# Editing a minibinder against Legionella spermidine synthase

The target is spermidine synthase from Legionella.

Target sequence: MRWKTFAGRCIHRDMFDAKVHQNMVYRWLTLGSDALQTVINRRHPERSVLQYVQPLIFAAKTCPGDSCLLGLGGAGAAHALAPYLEGFQLDVVEQSLHVIEMAHTYFMTSRIRDLRVIHQEALFFLQHTDSRYQHMMIDLFNAHFFPRHCNSADFFKYCREVLLPGGVLAVNLANVEEQWPIFNLIRVHFQHCTIVMPVKGTANMVVLAYKGSSINPILSVLRQSARLKHLIWDAHWGYLAQINVSS

Starting binder: MIKEILRKHDNDSEDSLDELAAWIKKFSRNALARGFDSVVFIVELSNGKTVRLEVSRDGEVREL

Computed backbone of the complex, before any changes:
């Protein structure tokens, strides 16, 4: 990972402390810190670089359907999912016009055919949308914490309501201290039909939550996946899985 | 030792068994830090077998 962003040249900086760097292979975004917001492969943007991306898109990639992504960033997850959309729509909700402009200018979002970017705050979008999705992916990461107004029972209630029956919520949790309490909010609203995917080599954890009466349908998908490396169960986290994150 | 228990049931690579054992150690430490005296895992091996094991606060590991 670290060698992939070695010797980068800064090609953009602005008054909001957004920076874009690139080398011969990769281009990456930082927003006011050294934390990598997004890294893309310049020739193959669909080949995910940050390791949380493959767990985050796992269900939508495996079982194509209309999908909603909360949080655009530098479009890393959107690029990684794009080849697997099979004509289904990907709606991406992003509250920052500046992030939308950066993604368009430097991160090739125009190459994603079935992408619709919605300039709106995530909770407000969920409360007002008439759209329903097979998949919902949450990538509201910043360098510090999950947004306070989204860290609530109401937020996950609306996530569940906007999903179709049999739909999957996937949540990227980058802050270690928030992982346990947010996981508990998620699983209560999804009748404990959850799989937790710790991301090897990072602090990230991705939570999958299935809208159904039993975990078995999503476990069956996971067990049949060539990407599955490890699957365990314990009484505190329930199912814990590791998948191969190489794209 | 967790790895020795896993090896009795699976002929996977050394690196794969090391990774799985480290994972079980991580989540056992997580549970014991919350005050539990032991934690039970159900492990689904790549060959289709399941292994039940218990990690105790005193560091003992036993197959159930």
């Amino acid at each position: 990972m670290r060698w992939k962003t070695f010797a980068g040249r800064c090609i953009h900086r602005d008054m909001f402390d957004a920076k874009v760097h690139q080398n011969m292979v990769y281009r990456w975004l930082t927003l006011g810190s050294d934390a990598l917001q997004t890294v893309i492969n310049r020739r193959h943007p669909e080949r995910s670089v940050l390791q949380y991306v493959q767990p985050l898109i796992f269900a939508a990639k495996t079982c194509p359907g209309d999908s909603c992504l909360l949080g655009l960033g530098g479009a890393g997850a959107a690029h990684a999912l794009a080849p697997y959309l099979e004509g289904f729509q990907l709606d991406v909700v992003e509250q920052s016009l500046h992030v939308i402009e950066m993604a368009h200018t430097y991160f090739m979002t125009s190459r994603i055919r079935d992408l619709r970017v919605i300039h709106q705050e995530a909770l407000f979008f969920l409360q007002h949308t008439d759209s329903r999705y097979q998949h919902m992916m949450i990538d509201l990461f910043n360098a510090h914490f999950f947004p306070r107004h989204c860290n609530s029972a109401d937020f996950f209630k609306y996530c569940r309501e906007v999903l179709l029956p049999g739909g999957v919520l996937a949540v990227n949790l980058a802050n270690v201290e928030e992982q346990w309490p947010i996981f508990n909010l998620i699983r209560v609203h999804f009748q404990h039909c959850t799989i937790v995917m710790p991301v090897k080599g990072t602090a990230n954890m991705v939570v999958l939550a299935y809208k159904g009466s039993s975990i078995n349908p999503i476990l069956s998908v996971l067990r049949q996946s060539a990407r599955l490396k490890h699957l365990i169960w314990d009484a505190h986290w329930g199912y814990l899985a590791q998948i191969n994150v190489s794209s | 030792m967790i790895k020795e228990i896993l090896r009795k049931h699976d002929n996977d690579s050394e690196d794969s068994l090391d990774e799985l054992a480290a994972w079980i150690k991580k989540f056992s430490r997580n549970a014991l830090a919350r005050g539990f005296d032991s934690v039970v895992f159900i492990v689904e091996l790549s060959n289709g077998k399941t292994v039940r094991l218990e990690v105790s606060r005193d560091g003992e590991v036993r197959e159930l």

Every structure and every change in binding described here comes from prediction rather than measurement.

## Round 1: V39T

V39, on the binder's first strand, has no steady contact with the target. The V39T variant shows far better predicted binding and becomes the running best.

T39 hydrogen-bonds to target D234, and the backbones of binder S38 and V40 gain hydrogen bonds to target H236 and A235, respectively. Threonine keeps valine's branched shape but offers a hydroxyl, which probably secures this end of the strand, although binder E19 loses some contacts.

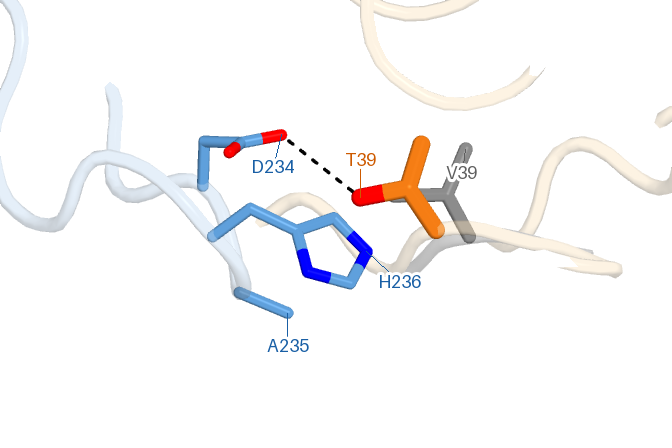
V39T beside target D234, A235 and H236, with the old side chain gray, the new one orange and target residues blue. In every panel, a dashed line is a polar contact in that particular model; a bond that most other predictions lack is treated as absent in the text.

## Round 2: R34F

R34, on the binder's second helix, rests against target W180. R34F is evaluated for its effect on binding, and the prediction is strongly unfavorable.

F34 only grazes target N184, and binder N30 loses its hydrogen bond to target W237. The long, flexible arginine seems better suited to lying against W180 than a rigid ring is. R34 stays.

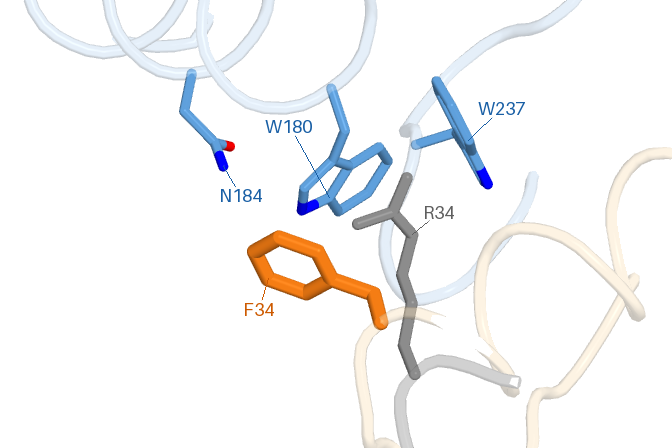
R34F with target W180, N184 and W237.

## Round 3: F27W

F27, on the same helix, sits against target P198, W237 and L240. F27W is expected to leave the complex about as stable as before.

W27 keeps those partners and also reaches target M205. This hydrophobic patch apparently accepts a larger ring without rewarding it, and the edit is not carried forward.

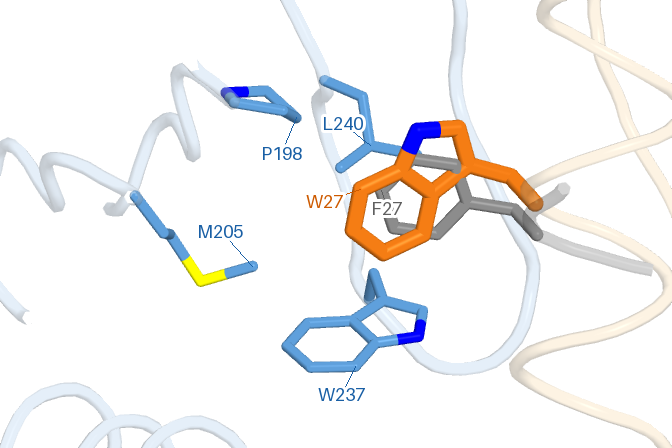
F27W among target P198, M205, W237 and L240.

## Round 4: W23I

Binder W23, a helical turn from F27, spreads across target P198, H230, I232, L240, A241 and Q242. W23I leaves the design a stronger predicted binder and joins V39T in the running best.

I23 touches only H230, I232 and Q242. However, binder E19 regains its packing against target K200 and its hydrogen bond to H230, while binder L20 reaches I232. The smaller side chain may let its neighbors settle closer to the target.

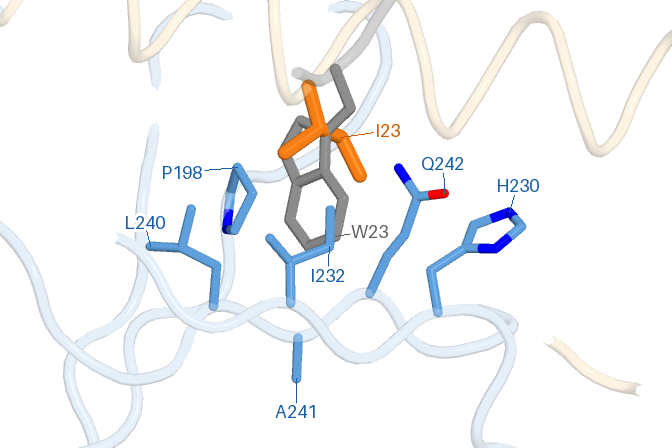
W23I with target P198, H230, I232, L240, A241 and Q242.

## Round 5: T39I and V43N

On the binder's first strand, T39 hydrogen-bonds to target D234 and V43 leans on target I232. The variant with T39I and V43N shows far poorer computed binding, so both edits are dropped.

I39 contacts D234 and H236 but has no hydroxyl, and the backbone bonds gained in round 1 disappear. N43 merely brushes target L231 and I232. A nonpolar group in a polar spot and a polar group in a nonpolar spot could each hurt, and this round cannot separate them.

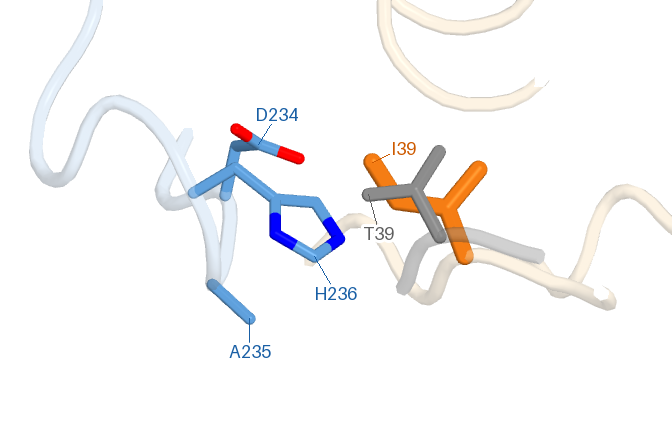
T39I beside target D234, A235 and H236.

## Round 6: F27I

In the running best, F27 covers target P198, M205, W237 and L240. When F27I is evaluated, the predicted effect on binding is strongly unfavorable.

I27 retains W237 and L240 and meets target D234, but loses P198 and M205. Since tryptophan is tolerated here, the patch probably needs the reach of an aromatic ring. F27 is kept.

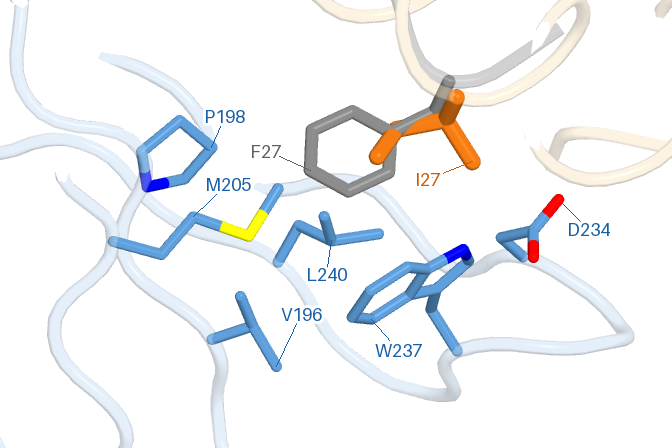
F27I among target V196, P198, M205, D234, W237 and L240.

## Round 7: K26M

K26, on the binder's second helix, only skims target P198, T202, A203 and N204. K26M is expected to weaken the complex and is set aside.

M26 packs against target W180, as binder F27 and N30 now do. Meanwhile, binder R34 loses W180, F27 loses target M205, and S38 loses its bond to target H236. The new packing may displace a more useful arrangement.

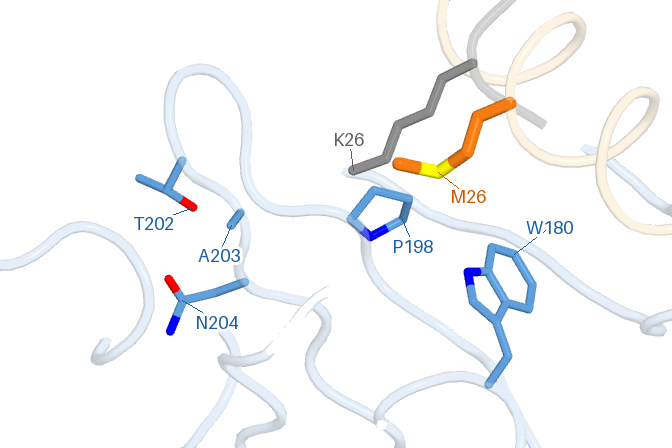
K26M with target W180, P198, T202, A203 and N204.

## Round 8: E19R and I23V

On the second helix, binder E19 forms salt bridges with target K200 and K229 and a hydrogen bond to H230, while binder I23 touches target H230, I232 and Q242. Together, E19R and I23V leave the design a far weaker binder in the prediction, and neither is kept.

R19 loses those polar bonds and puts a positive charge near both lysines, and V23 no longer reaches H230. Charge repulsion is a plausible cause, though the shorter valine may share the blame.

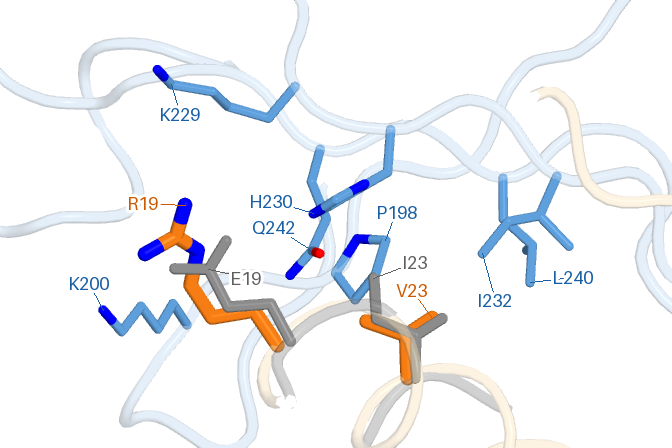
E19R and I23V with target residues including K200, K229, H230, I232 and Q242.

## Round 9: K26I

Binder K26 again starts with only glancing contacts, at target P198 and the loop from T202 to N204. The K26I variant shows essentially unchanged predicted binding, and lysine stays.

I26 makes no lasting target contact. The lysine's charge therefore looks dispensable, which suggests that the penalty for K26M comes from something particular to methionine, perhaps the rearrangement around target W180.

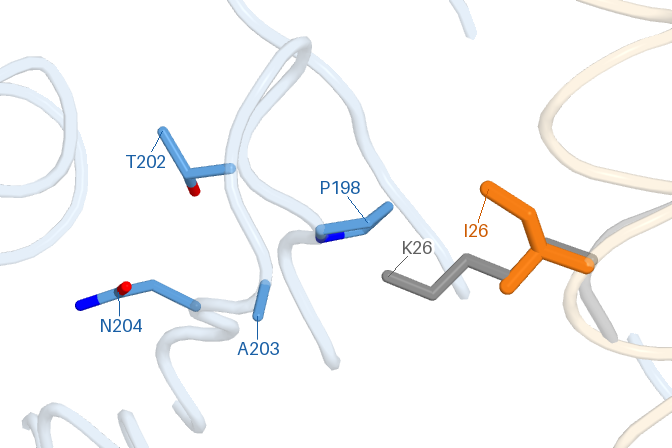
K26I near target P198, T202, A203 and N204.

## Round 10: E44M

E44, on the binder's first strand, forms a salt bridge with target R223 and meets target L231 through packing and a backbone hydrogen bond. E44M is evaluated, and the computed effect on binding is neutral.

M44 keeps the L231 interactions and trades the salt bridge for packing against target W233 and Y239. The exchange appears roughly even, so E44 remains.

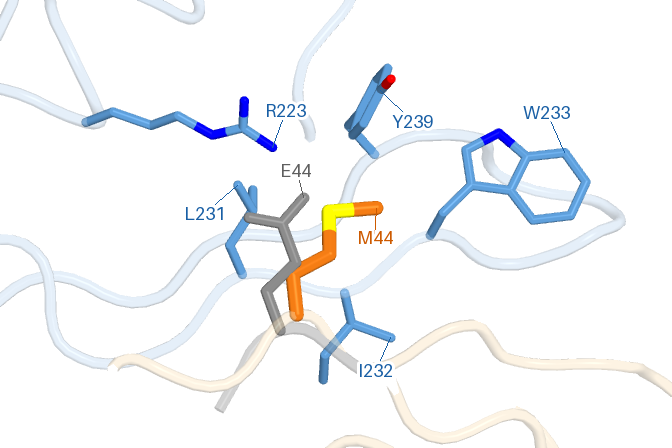
E44M with target R223, L231, I232, W233 and Y239.

## Round 11: R34F

Binder R34 still lies against target W180, now in a design that carries W23I. In this setting, R34F is expected to weaken the complex, and it is again dropped.

This time F34 does pack against W180, which may explain why the penalty is smaller than in round 2. Arginine may retain the advantage through attraction between its positive charge and the tryptophan ring.

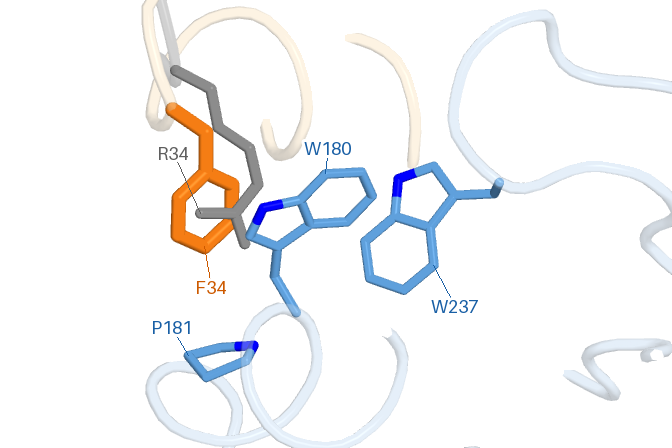
R34F with target W180, P181 and W237.

## Round 12: N30T

N30, on the binder's second helix, both touches target W237 and hydrogen-bonds to it. N30T leaves the design a weaker predicted binder, so asparagine stays.

T30 keeps the packing but not the hydrogen bond, and binder S38 loses its bond to target H236. Threonine is polar too, but is probably too short to stand in for the asparagine amide.

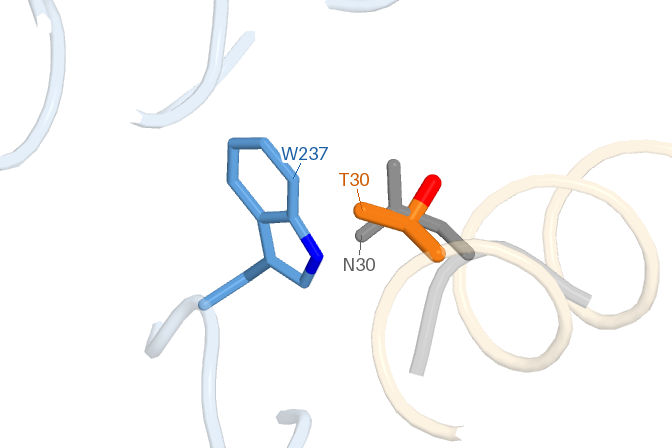
N30T beside target W237.

## Round 13: F36H

F36, in a binder loop, rests on target H236. The F36H variant shows about the same modelled binding and is not adopted.

H36 preserves the contact, so either ring seems to serve. The bond from binder S38 to H236 is lost here too, suggesting that its loss alone does not explain the earlier setbacks.

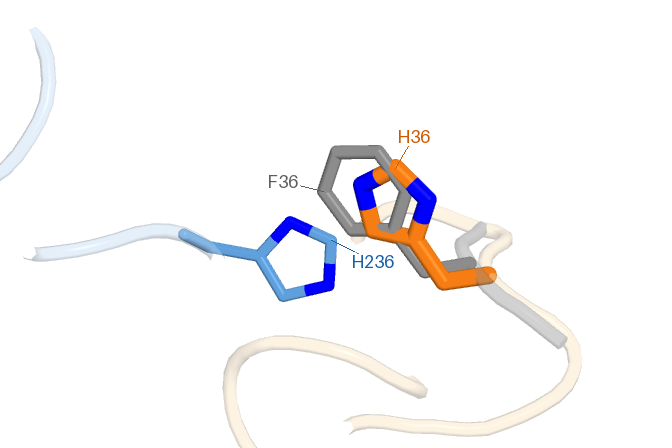
F36H beside target H236.

## Round 14: L20I and L32F

On the binder's second helix, L20 touches target H230 and I232, while L32 has no consistent target partner. L20I and L32F are evaluated together, and the prediction is favorable. Both enter the running best.

I20 keeps only H230, and F32 also lacks a steady target contact. Binder S38 and T39 lose their hydrogen bonds to target H236 and D234, respectively. These contacts do not explain the gain, and neither edit can be credited alone.

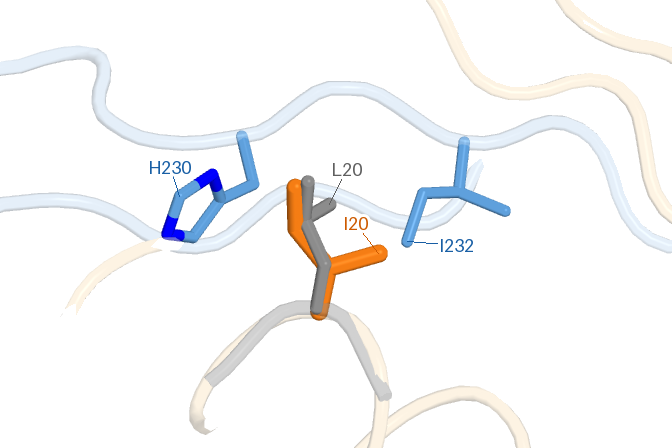
L20I with target H230 and I232.

## Round 15: V40F and V43I

On the binder's first strand, V40 shares a backbone hydrogen bond with target A235, and V43 sits against target I232. V40F and V43I together are expected to leave the strength of the complex about the same, and neither is carried forward.

F40 keeps the backbone bond and adds packing against target W233, while I43 still meets I232. The strand seems to tolerate extra hydrophobic bulk, although opposing effects could be cancelling.

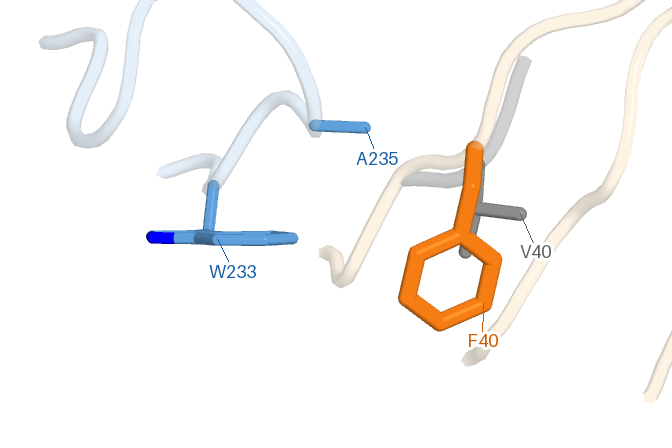
V40F with target W233 and A235.

## The design with W23I, L20I, L32F and V39T

The overall best carries these four edits and is predicted to bind far better than the start, with a confidently modelled interface.

Final binder: MIKEILRKHDNDSEDSLDEIAAIIKKFSRNAFARGFDSTVFIVELSNGKTVRLEVSRDGEVREL

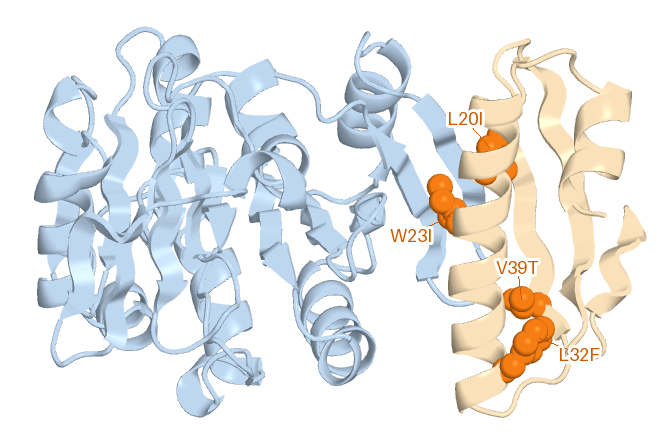
The whole final complex, with the target pale blue, the binder pale orange and side chains that differ from the start as orange spheres.

## What this target wants from a binder

Along the binder's second helix, the predictions favor an acidic residue at 19 facing target K200 and K229, and isoleucine over tryptophan at 23 near target I232. They also favor an aromatic ring at 27 for the patch around target P198 and L240, asparagine at 30 to bond with target W237, and arginine at 34 against target W180. Binder I20 and F32 are supported only as a pair.

On the first strand, the favored design pairs the backbone at 40, 42 and 44 with target A235, W233 and L231, and sets hydrophobic residues at 41 and 43 against target I232. Threonine is preferred at 39, where it bonds to target D234 or, in the final design, H236. Binder positions 36 and 44 allow some variation in side chain.

The predictions argue against isoleucine at 27, methionine at 26, threonine at 30 and phenylalanine at 34. They also disfavor E19R with I23V, and T39I with V43N, though only the pairs are tested. Matching each patch's chemistry appears to matter more than adding contacts.